# Mutating a minibinder against a MoaD/ThiS family protein

A phenylalanine on one strand of the target, a MoaD/ThiS family protein from Burkholderiales, offers its aromatic ring to a helix of a 63-residue minibinder.

Target sequence: MSLPNDPDDAPTSLSFTVTVNAQARTLPAASTLADLMALIGETSTATAPATATAVNGEFVPISRRAARTLREGDQVTCFQLIVGG

Starting binder: SSKKLSKKKLEIAVKFAQEFLEILKERGREEFYKKAEKKAEKLGLEDAEDIAEAAWEIAKELL

Predicted starting complex, target first:
């Protein structure tokens, strides 16, 4: 089998699995929480939040989602923000 | 720094963030924290400080 096509280094894995509200989902290596939210169609932005997220029980604000790299076995929880009642 | 919270307690923190948002805007973090912590204590939650901290972090996102 051919090696992965990375500059200078082979990655540890080409993909990994996280859970999103207890449901398994496979992501490409180096995916961030922001990448996951985009993949599942979540539309929150820093100016129009609709969903709150936690990874392994720790809240991650929208502004930090792009910096939160996910790892094999991470448990992501999504919470719907209340909209107007 | 935030402590790990169960899903149920994170849901409570989200509700508190929204409930006390106007206090955060008008009176700042200390008053927000006192209100959130006091309500968590009234609900019998043993980690009221951690819930209030999470609520504050969520509320900042809503400003």
């Amino acid at each position: 089998m051919s090696l992965p096509n990375d500059p200078d280094d082979a990655p540890t894995s080409l993909s990994f699995t996280v859970t999103v509200n207890a449901q398994a989902r496979t992501l490409p290596a180096a995916s961030t929480l922001a990448d996951l939210m985009a993949l599942i169609g979540e539309t929150s932005t820093a100016t129009a939040p609709a969903t709150a997220t936690a990874v392994n029980g720790e809240f991650v604000p929208i502004s930090r989602r792009a910096a939160r790299t996910l790892r094999e076995g991470d448990q992501v929880t999504c919470f719907q923000l209340i909209v107007g009642g | 720094s935030s402590k790990k919270l169960s899903k149920k307690k994170l849901e409570i923190a989200v509700k508190f963030a929204q409930e006390f948002l106007e206090i955060l805007k008008e009176r700042g973090r200390e008053e927000f924290y006192k209100k959130a912590e006091k309500k968590a204590e009234k609900l019998g939650l043993e980690d009221a400080e951690d819930i209030a901290e999470a609520a504050w972090e969520i509320a900042k996102e809503l400003l």

That ring is target Phe59, and it meets binder helix 3. Helix 1 lies against target Phe79, while the binder's N-terminal loop runs beside target Gly57. All structures and binding effects here are predicted by computation, not measured in a laboratory. Each mutant is built from and compared with the parent, the best design so far.

## p.Ser2His

How does p.Ser2His affect recognition of the target? Predicted recognition looks essentially the same.

Ser2, in the binder's N-terminal loop, only grazes target Glu58, and histidine finds no lasting partner. There seems to be little to lose here, and the larger ring adds nothing. Serine stays.

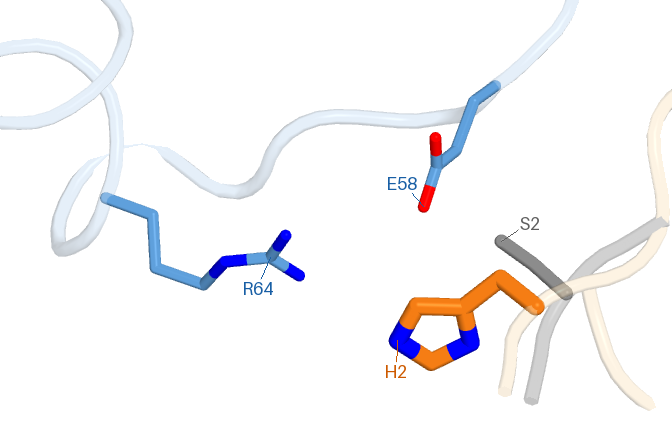
Close-up of p.Ser2His, with the old side chain in gray, the new one in orange, and target Glu58 and Arg64 in blue. Throughout, dashed lines are the polar contacts of just the one model drawn; a bond that most other predictions lack is treated as absent in the text.

## p.Lys7Glu + p.Leu62Lys

Might p.Lys7Glu + p.Leu62Lys be expected to bind more poorly? Yes, poorer binding is expected.

In the parent, Lys7 of helix 1 rests against target Thr77 and Phe79, and Leu62 of helix 3 against target Pro49. The mutant cannot be placed reliably on the target, so its contacts are unknown. The charge reversal, the loss of a hydrophobic side chain, or both could be responsible. Neither mutation is kept.

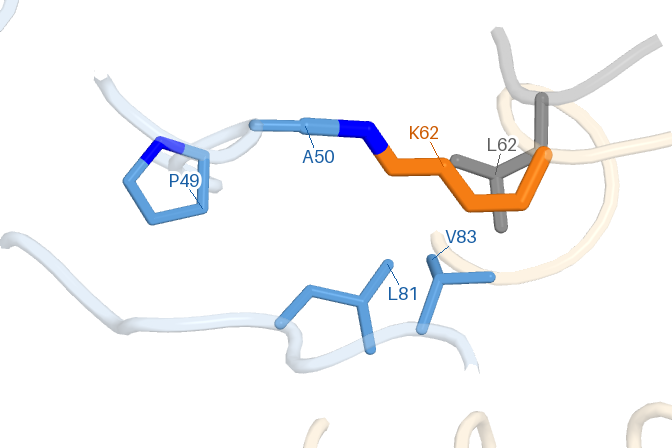
The p.Leu62Lys mutation with target Pro49, Ala50, Leu81 and Val83.

## p.Lys3Pro

Is p.Lys3Pro tolerated without loss of affinity? Yes, and predicted affinity even improves.

Binder Lys3 brushes target Gly57, and proline brushes both Gly57 and Glu58. Such faint contacts hardly explain the gain. Proline restricts backbone rotation, so it may steady the loop in a shape that suits the target. This mutant becomes the parent.

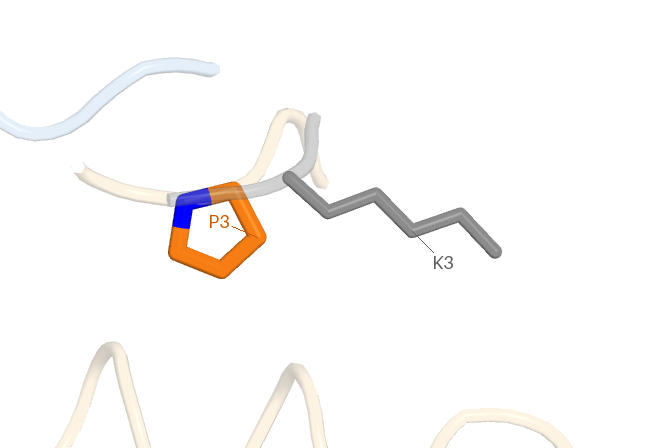
The p.Lys3Pro mutation, with no target residue near enough to draw.

## p.Ile51Val

What is the predicted effect of p.Ile51Val on binding? Neutral.

Neither isoleucine nor valine at this helix 3 position makes sustained contact with the target. Both are branched and hydrophobic, and the binder apparently absorbs the loss of one carbon. The parent keeps Ile51.

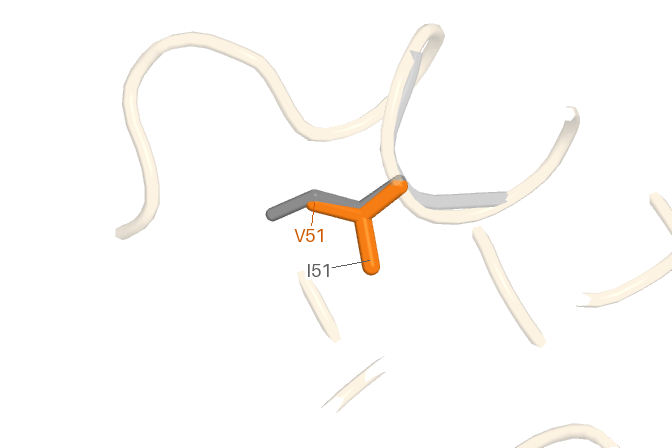
The p.Ile51Val mutation, with no target residue within drawing range.

## p.Ser2Gly + p.Gln18Glu

Could p.Ser2Gly + p.Gln18Glu give the binder a tighter hold? No, the modelled hold is looser.

In this parent, Ser2 leans on target Phe59, whereas glycine only skims Glu58. On helix 1, Glu18 retains glutamine's packing against target Ile82 and its hydrogen bond to that residue's backbone. The lost loop contact or the added negative charge may matter, but the pair cannot separate them. The parent is unchanged.

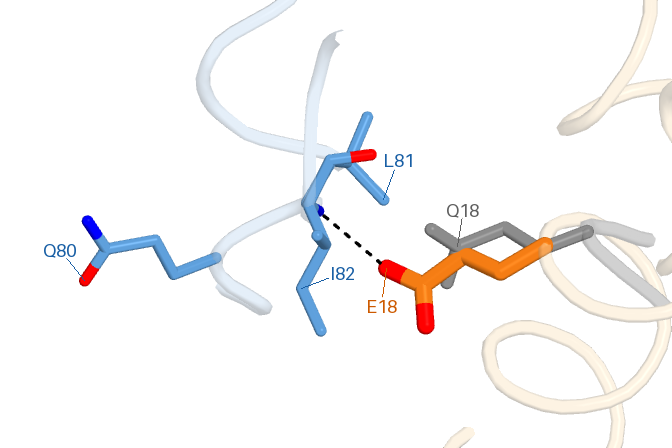
The p.Gln18Glu mutation with target Gln80, Leu81 and Ile82.

## p.Ser2Gly + p.Glu61Asp

What does p.Ser2Gly + p.Glu61Asp do to recognition of the target? Recognition is predicted to suffer.

Binder position 2 again trades target Phe59 for a light touch on Glu58. On helix 3, Glu61 lies against target Phe59, Pro61 and Ile62 and hydrogen-bonds to the Ile62 backbone. Aspartate preserves all of this except the Phe59 contact. Both mutations thus withdraw from the same ring, a plausible cost, and the pair is dropped.

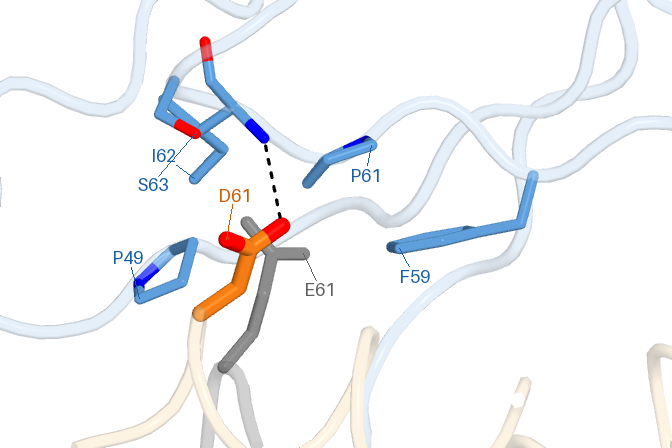
The p.Glu61Asp mutation with target Pro49, Phe59, Pro61, Ile62 and Ser63.

## p.Glu61Asp

Might p.Glu61Asp alone make the binder bind more poorly? Yes, weaker binding is expected.

Binder Asp61 again holds target Pro61 and Ile62, hydrogen bond included, but misses Phe59. Shortening this side chain is enough to set this parent back, probably because glutamate's extra methylene helps cover the ring. Glu61 stays in the parent.

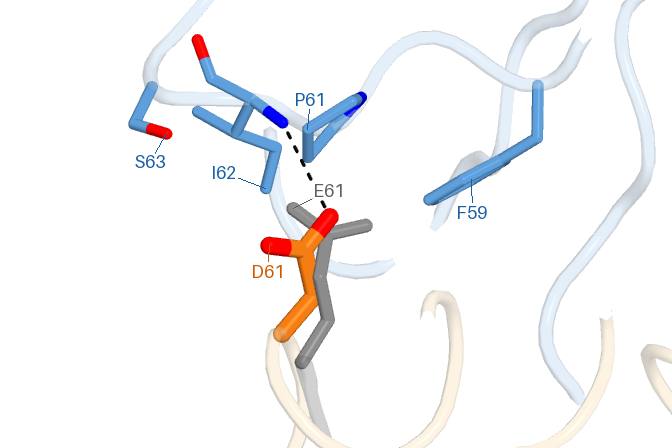
The p.Glu61Asp mutation with target Phe59, Pro61, Ile62 and Ser63.

## p.Ile58Ala

Is p.Ile58Ala tolerated without loss of affinity? No, predicted affinity falls sharply.

Ile58 on binder helix 3 presses against target Phe59. With alanine there, no dependable bound arrangement emerges. A methyl group covers much less of an aromatic ring than isoleucine does, which suggests that this hydrophobic contact anchors the interface. Ile58 is retained.

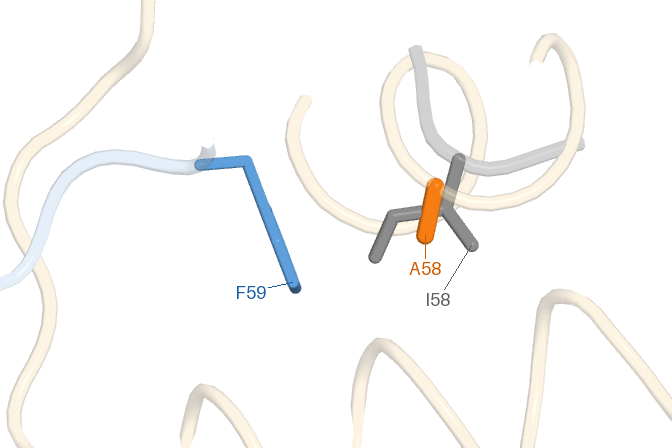
The p.Ile58Ala mutation with target Phe59.

## p.Ala54Val

What is the computed effect of p.Ala54Val on binding? Positive.

Binder Ala54 sits one helical turn from Ile58 and has no regular contact with the target. Valine just reaches target Phe59. The touch is light, but the added methyl groups may extend the hydrophobic surface around the ring. Val54 joins Pro3 in the parent.

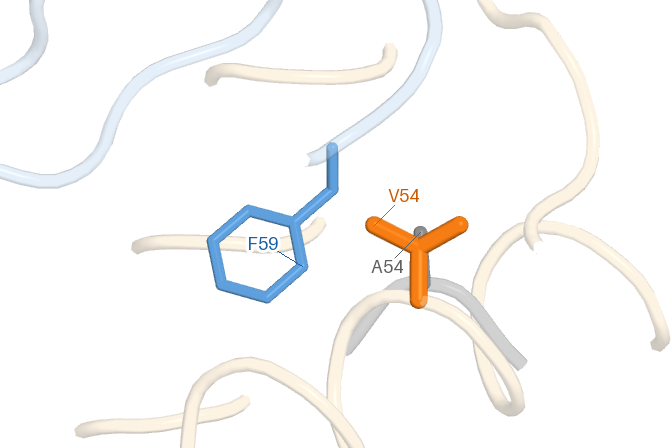
The p.Ala54Val mutation with target Phe59.

## p.Leu5Lys

Could p.Leu5Lys tighten the binder's hold on the target? No, the predicted hold is far looser.

Leu5 in the binder's loop forms a backbone-to-backbone hydrogen bond with target Gly57, while lysine keeps no stable contact. Elsewhere, binder Lys7 leaves target Thr77, and binder Leu10 and Leu62 pick up target Phe59 and Leu81, respectively. Lysine has the same backbone atoms as leucine, so the hydrophobic side chain probably helps position the loop for that bond. Leu5 stays.

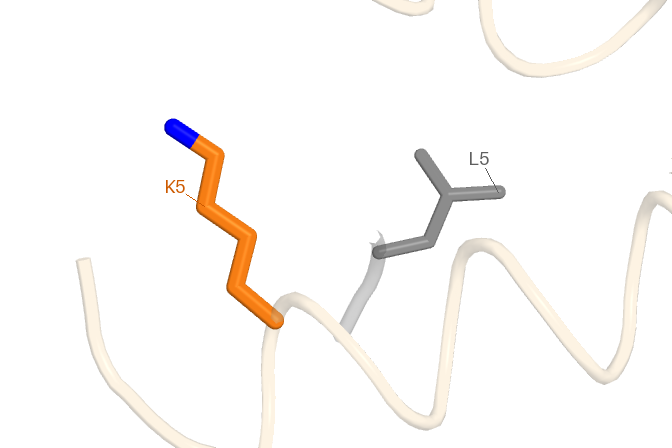
The p.Leu5Lys mutation, with the old binder laid onto the new pose and no target residue near enough to draw.

## p.Pro3Lys + p.Leu5Phe

How does recognition of the target respond to p.Pro3Lys + p.Leu5Phe? Modelled recognition suffers.

In the binder's loop, Lys3 grazes target Gly57 and Glu58 as proline does, and Phe5 preserves the backbone bond to Gly57. Binder Leu62 gains target Leu81. These contacts do not account for the decline. Undoing the earlier proline gain is a reasonable suspect, though the bulkier phenylalanine may contribute. Both mutations are discarded.

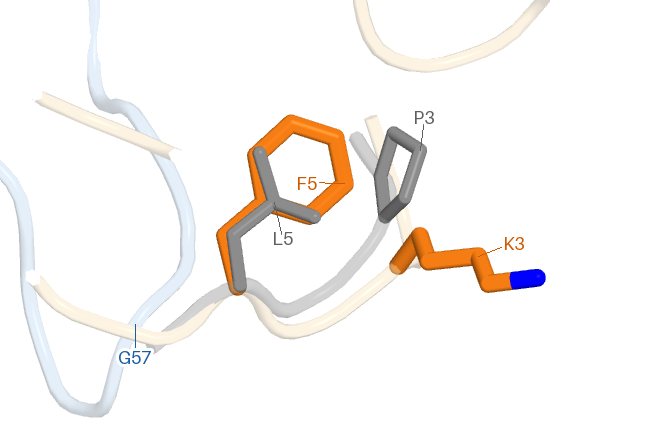
The p.Pro3Lys + p.Leu5Phe mutations with target Gly57.

## p.Lys4Asn

Might the p.Lys4Asn mutant bind more poorly? Yes, much poorer binding is expected.

Like lysine, asparagine at this loop position lies against target Gly57, and it adds a hydrogen bond to the backbone of target Asn56. Meanwhile, binder Gln18 loses its packing against target Ile82. A shift in how the binder sits, or the loss of positive charge, may outweigh the new bond, but the size of the drop is unexplained. Lys4 remains.

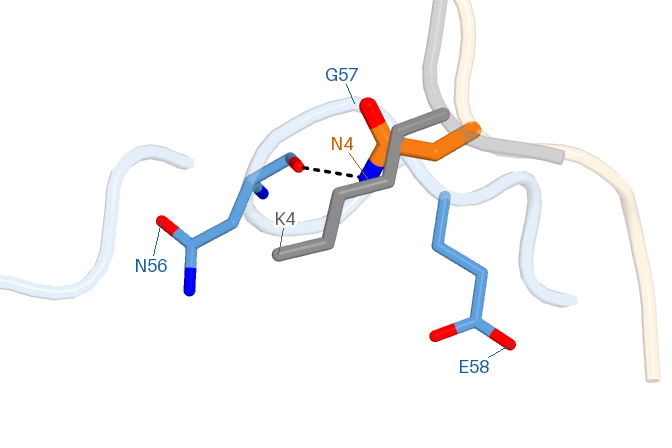
The p.Lys4Asn mutation with target Asn56, Gly57 and Glu58.

## p.Gln18Glu + p.Glu61Asp

Is p.Gln18Glu + p.Glu61Asp tolerated without loss of affinity? Yes, and computed affinity even rises.

Binder Glu18 keeps target Leu81 and the hydrogen bond to the Ile82 backbone, though it gives up packing against Ile82. Binder Asp61 keeps glutamate's contacts with target Pro61 and Ile62. Elsewhere, binder Val14 and Leu62 settle against target Leu81, and Val54 against target Phe59.

Both mutations appear in earlier losing mutants, but the parent has changed. With Val54 present, Glu61 already lacks its Phe59 contact, so shortening it may now cost little. The gain plausibly comes from closer hydrophobic packing, and neither mutation can claim it alone. Both enter the parent.

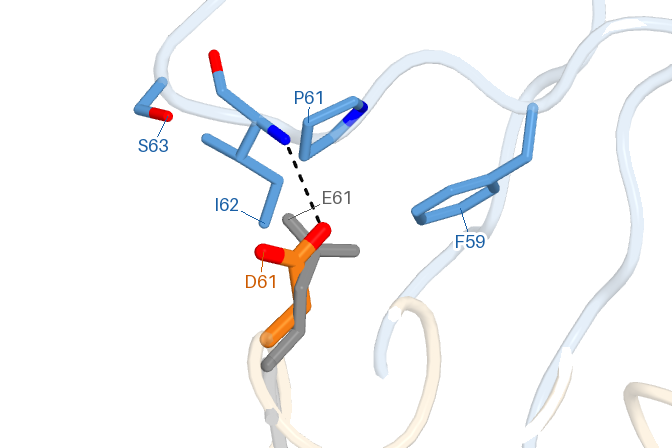
The p.Glu61Asp mutation beside target Phe59, Pro61, Ile62 and Ser63.

## p.Ser2Gly

What verdict describes the predicted effect of p.Ser2Gly on binding? Neutral.

Binder Ser2 now makes a backbone hydrogen bond to target Glu58. Glycine merely brushes that residue, while binder Glu18 picks up packing against target Ile82. The changes may offset each other, or a bond so near the chain's end may be worth little. Ser2 stays.

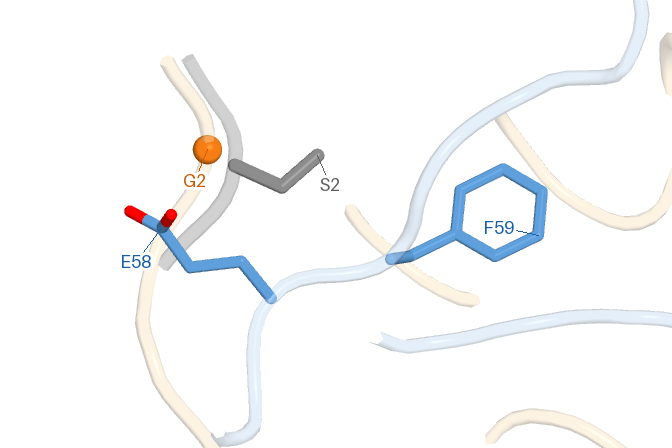
The p.Ser2Gly mutation with target Glu58 and Phe59.

## p.Lys8Ala

Could p.Lys8Ala give the binder a tighter hold? No, the hold is predicted to stay similar.

Position 8 on binder helix 1 has no persistent target contact with either residue. Alanine suits helices, so it probably leaves the fold undisturbed. The mutation is not carried forward.

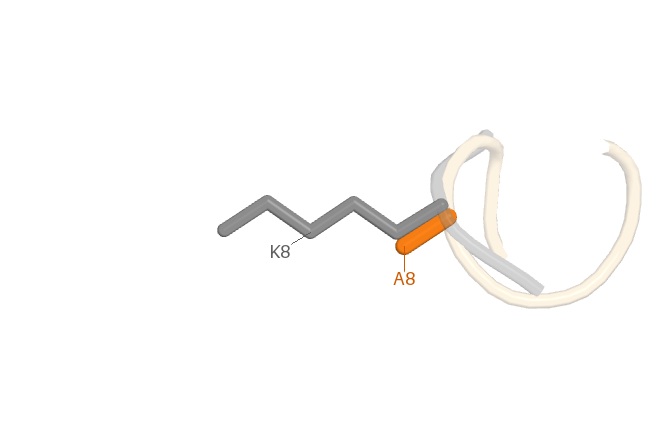
The p.Lys8Ala mutation, with no target residue close enough to show.

## p.Leu62Phe

How does p.Leu62Phe affect recognition of the target? Computed recognition is essentially unchanged.

At the end of binder helix 3, Leu62 rests on target Leu81 and Val83. Phenylalanine keeps both and reaches Ala50, and binder Leu21 gains target Val83. However, binder Val54 loses its packing against target Phe59, so gains at one patch may cancel a loss at another. Leu62 is retained.

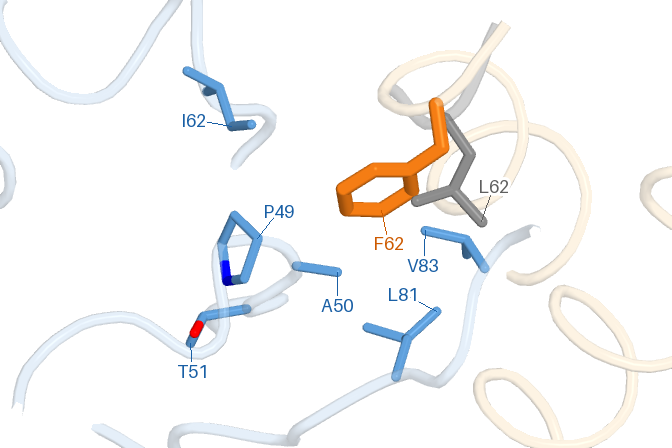
The p.Leu62Phe mutation with target Pro49, Ala50, Thr51, Ile62, Leu81 and Val83.

## p.Lys3Pro + p.Gln18Glu + p.Ala54Val + p.Glu61Asp

The best design overall carries these four mutations. It is predicted to bind far better than the starting binder, and its interface is modelled with confidence.

Final binder: SSPKLSKKKLEIAVKFAEEFLEILKERGREEFYKKAEKKAEKLGLEDAEDIAEVAWEIAKDLL

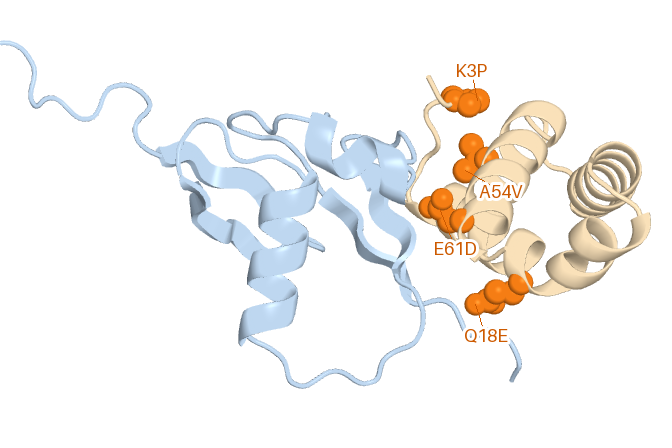
The whole final complex, with the target in pale blue, the binder in pale orange, and side chains that differ from the start as orange spheres.

The predictions favor hydrophobic cover for the target's two interface phenylalanines. Target Phe59 takes binder Ile58 and Val54, with Glu57 alongside. Target Phe79 takes binder Leu10, Glu11 and Val14, while binder Val14 and Leu62 cover target Leu81.

They also favor hydrogen bonds to the target's backbone, from binder Leu5 to Gly57, Glu18 to Ile82, and Asp61 to Ile62. The acidic pair at binder positions 18 and 61 is supported only together and with Val54 present. The N-terminal loop fares best with Pro3, Lys4 and a hydrophobic Leu5.

The changes to avoid most in the binder are alanine at 58, lysine at 5 and asparagine at 4, followed by Glu7 paired with Lys62. Single mutations at binder positions 2, 8 and 51 bring no predicted benefit, and neither does a larger ring at 62.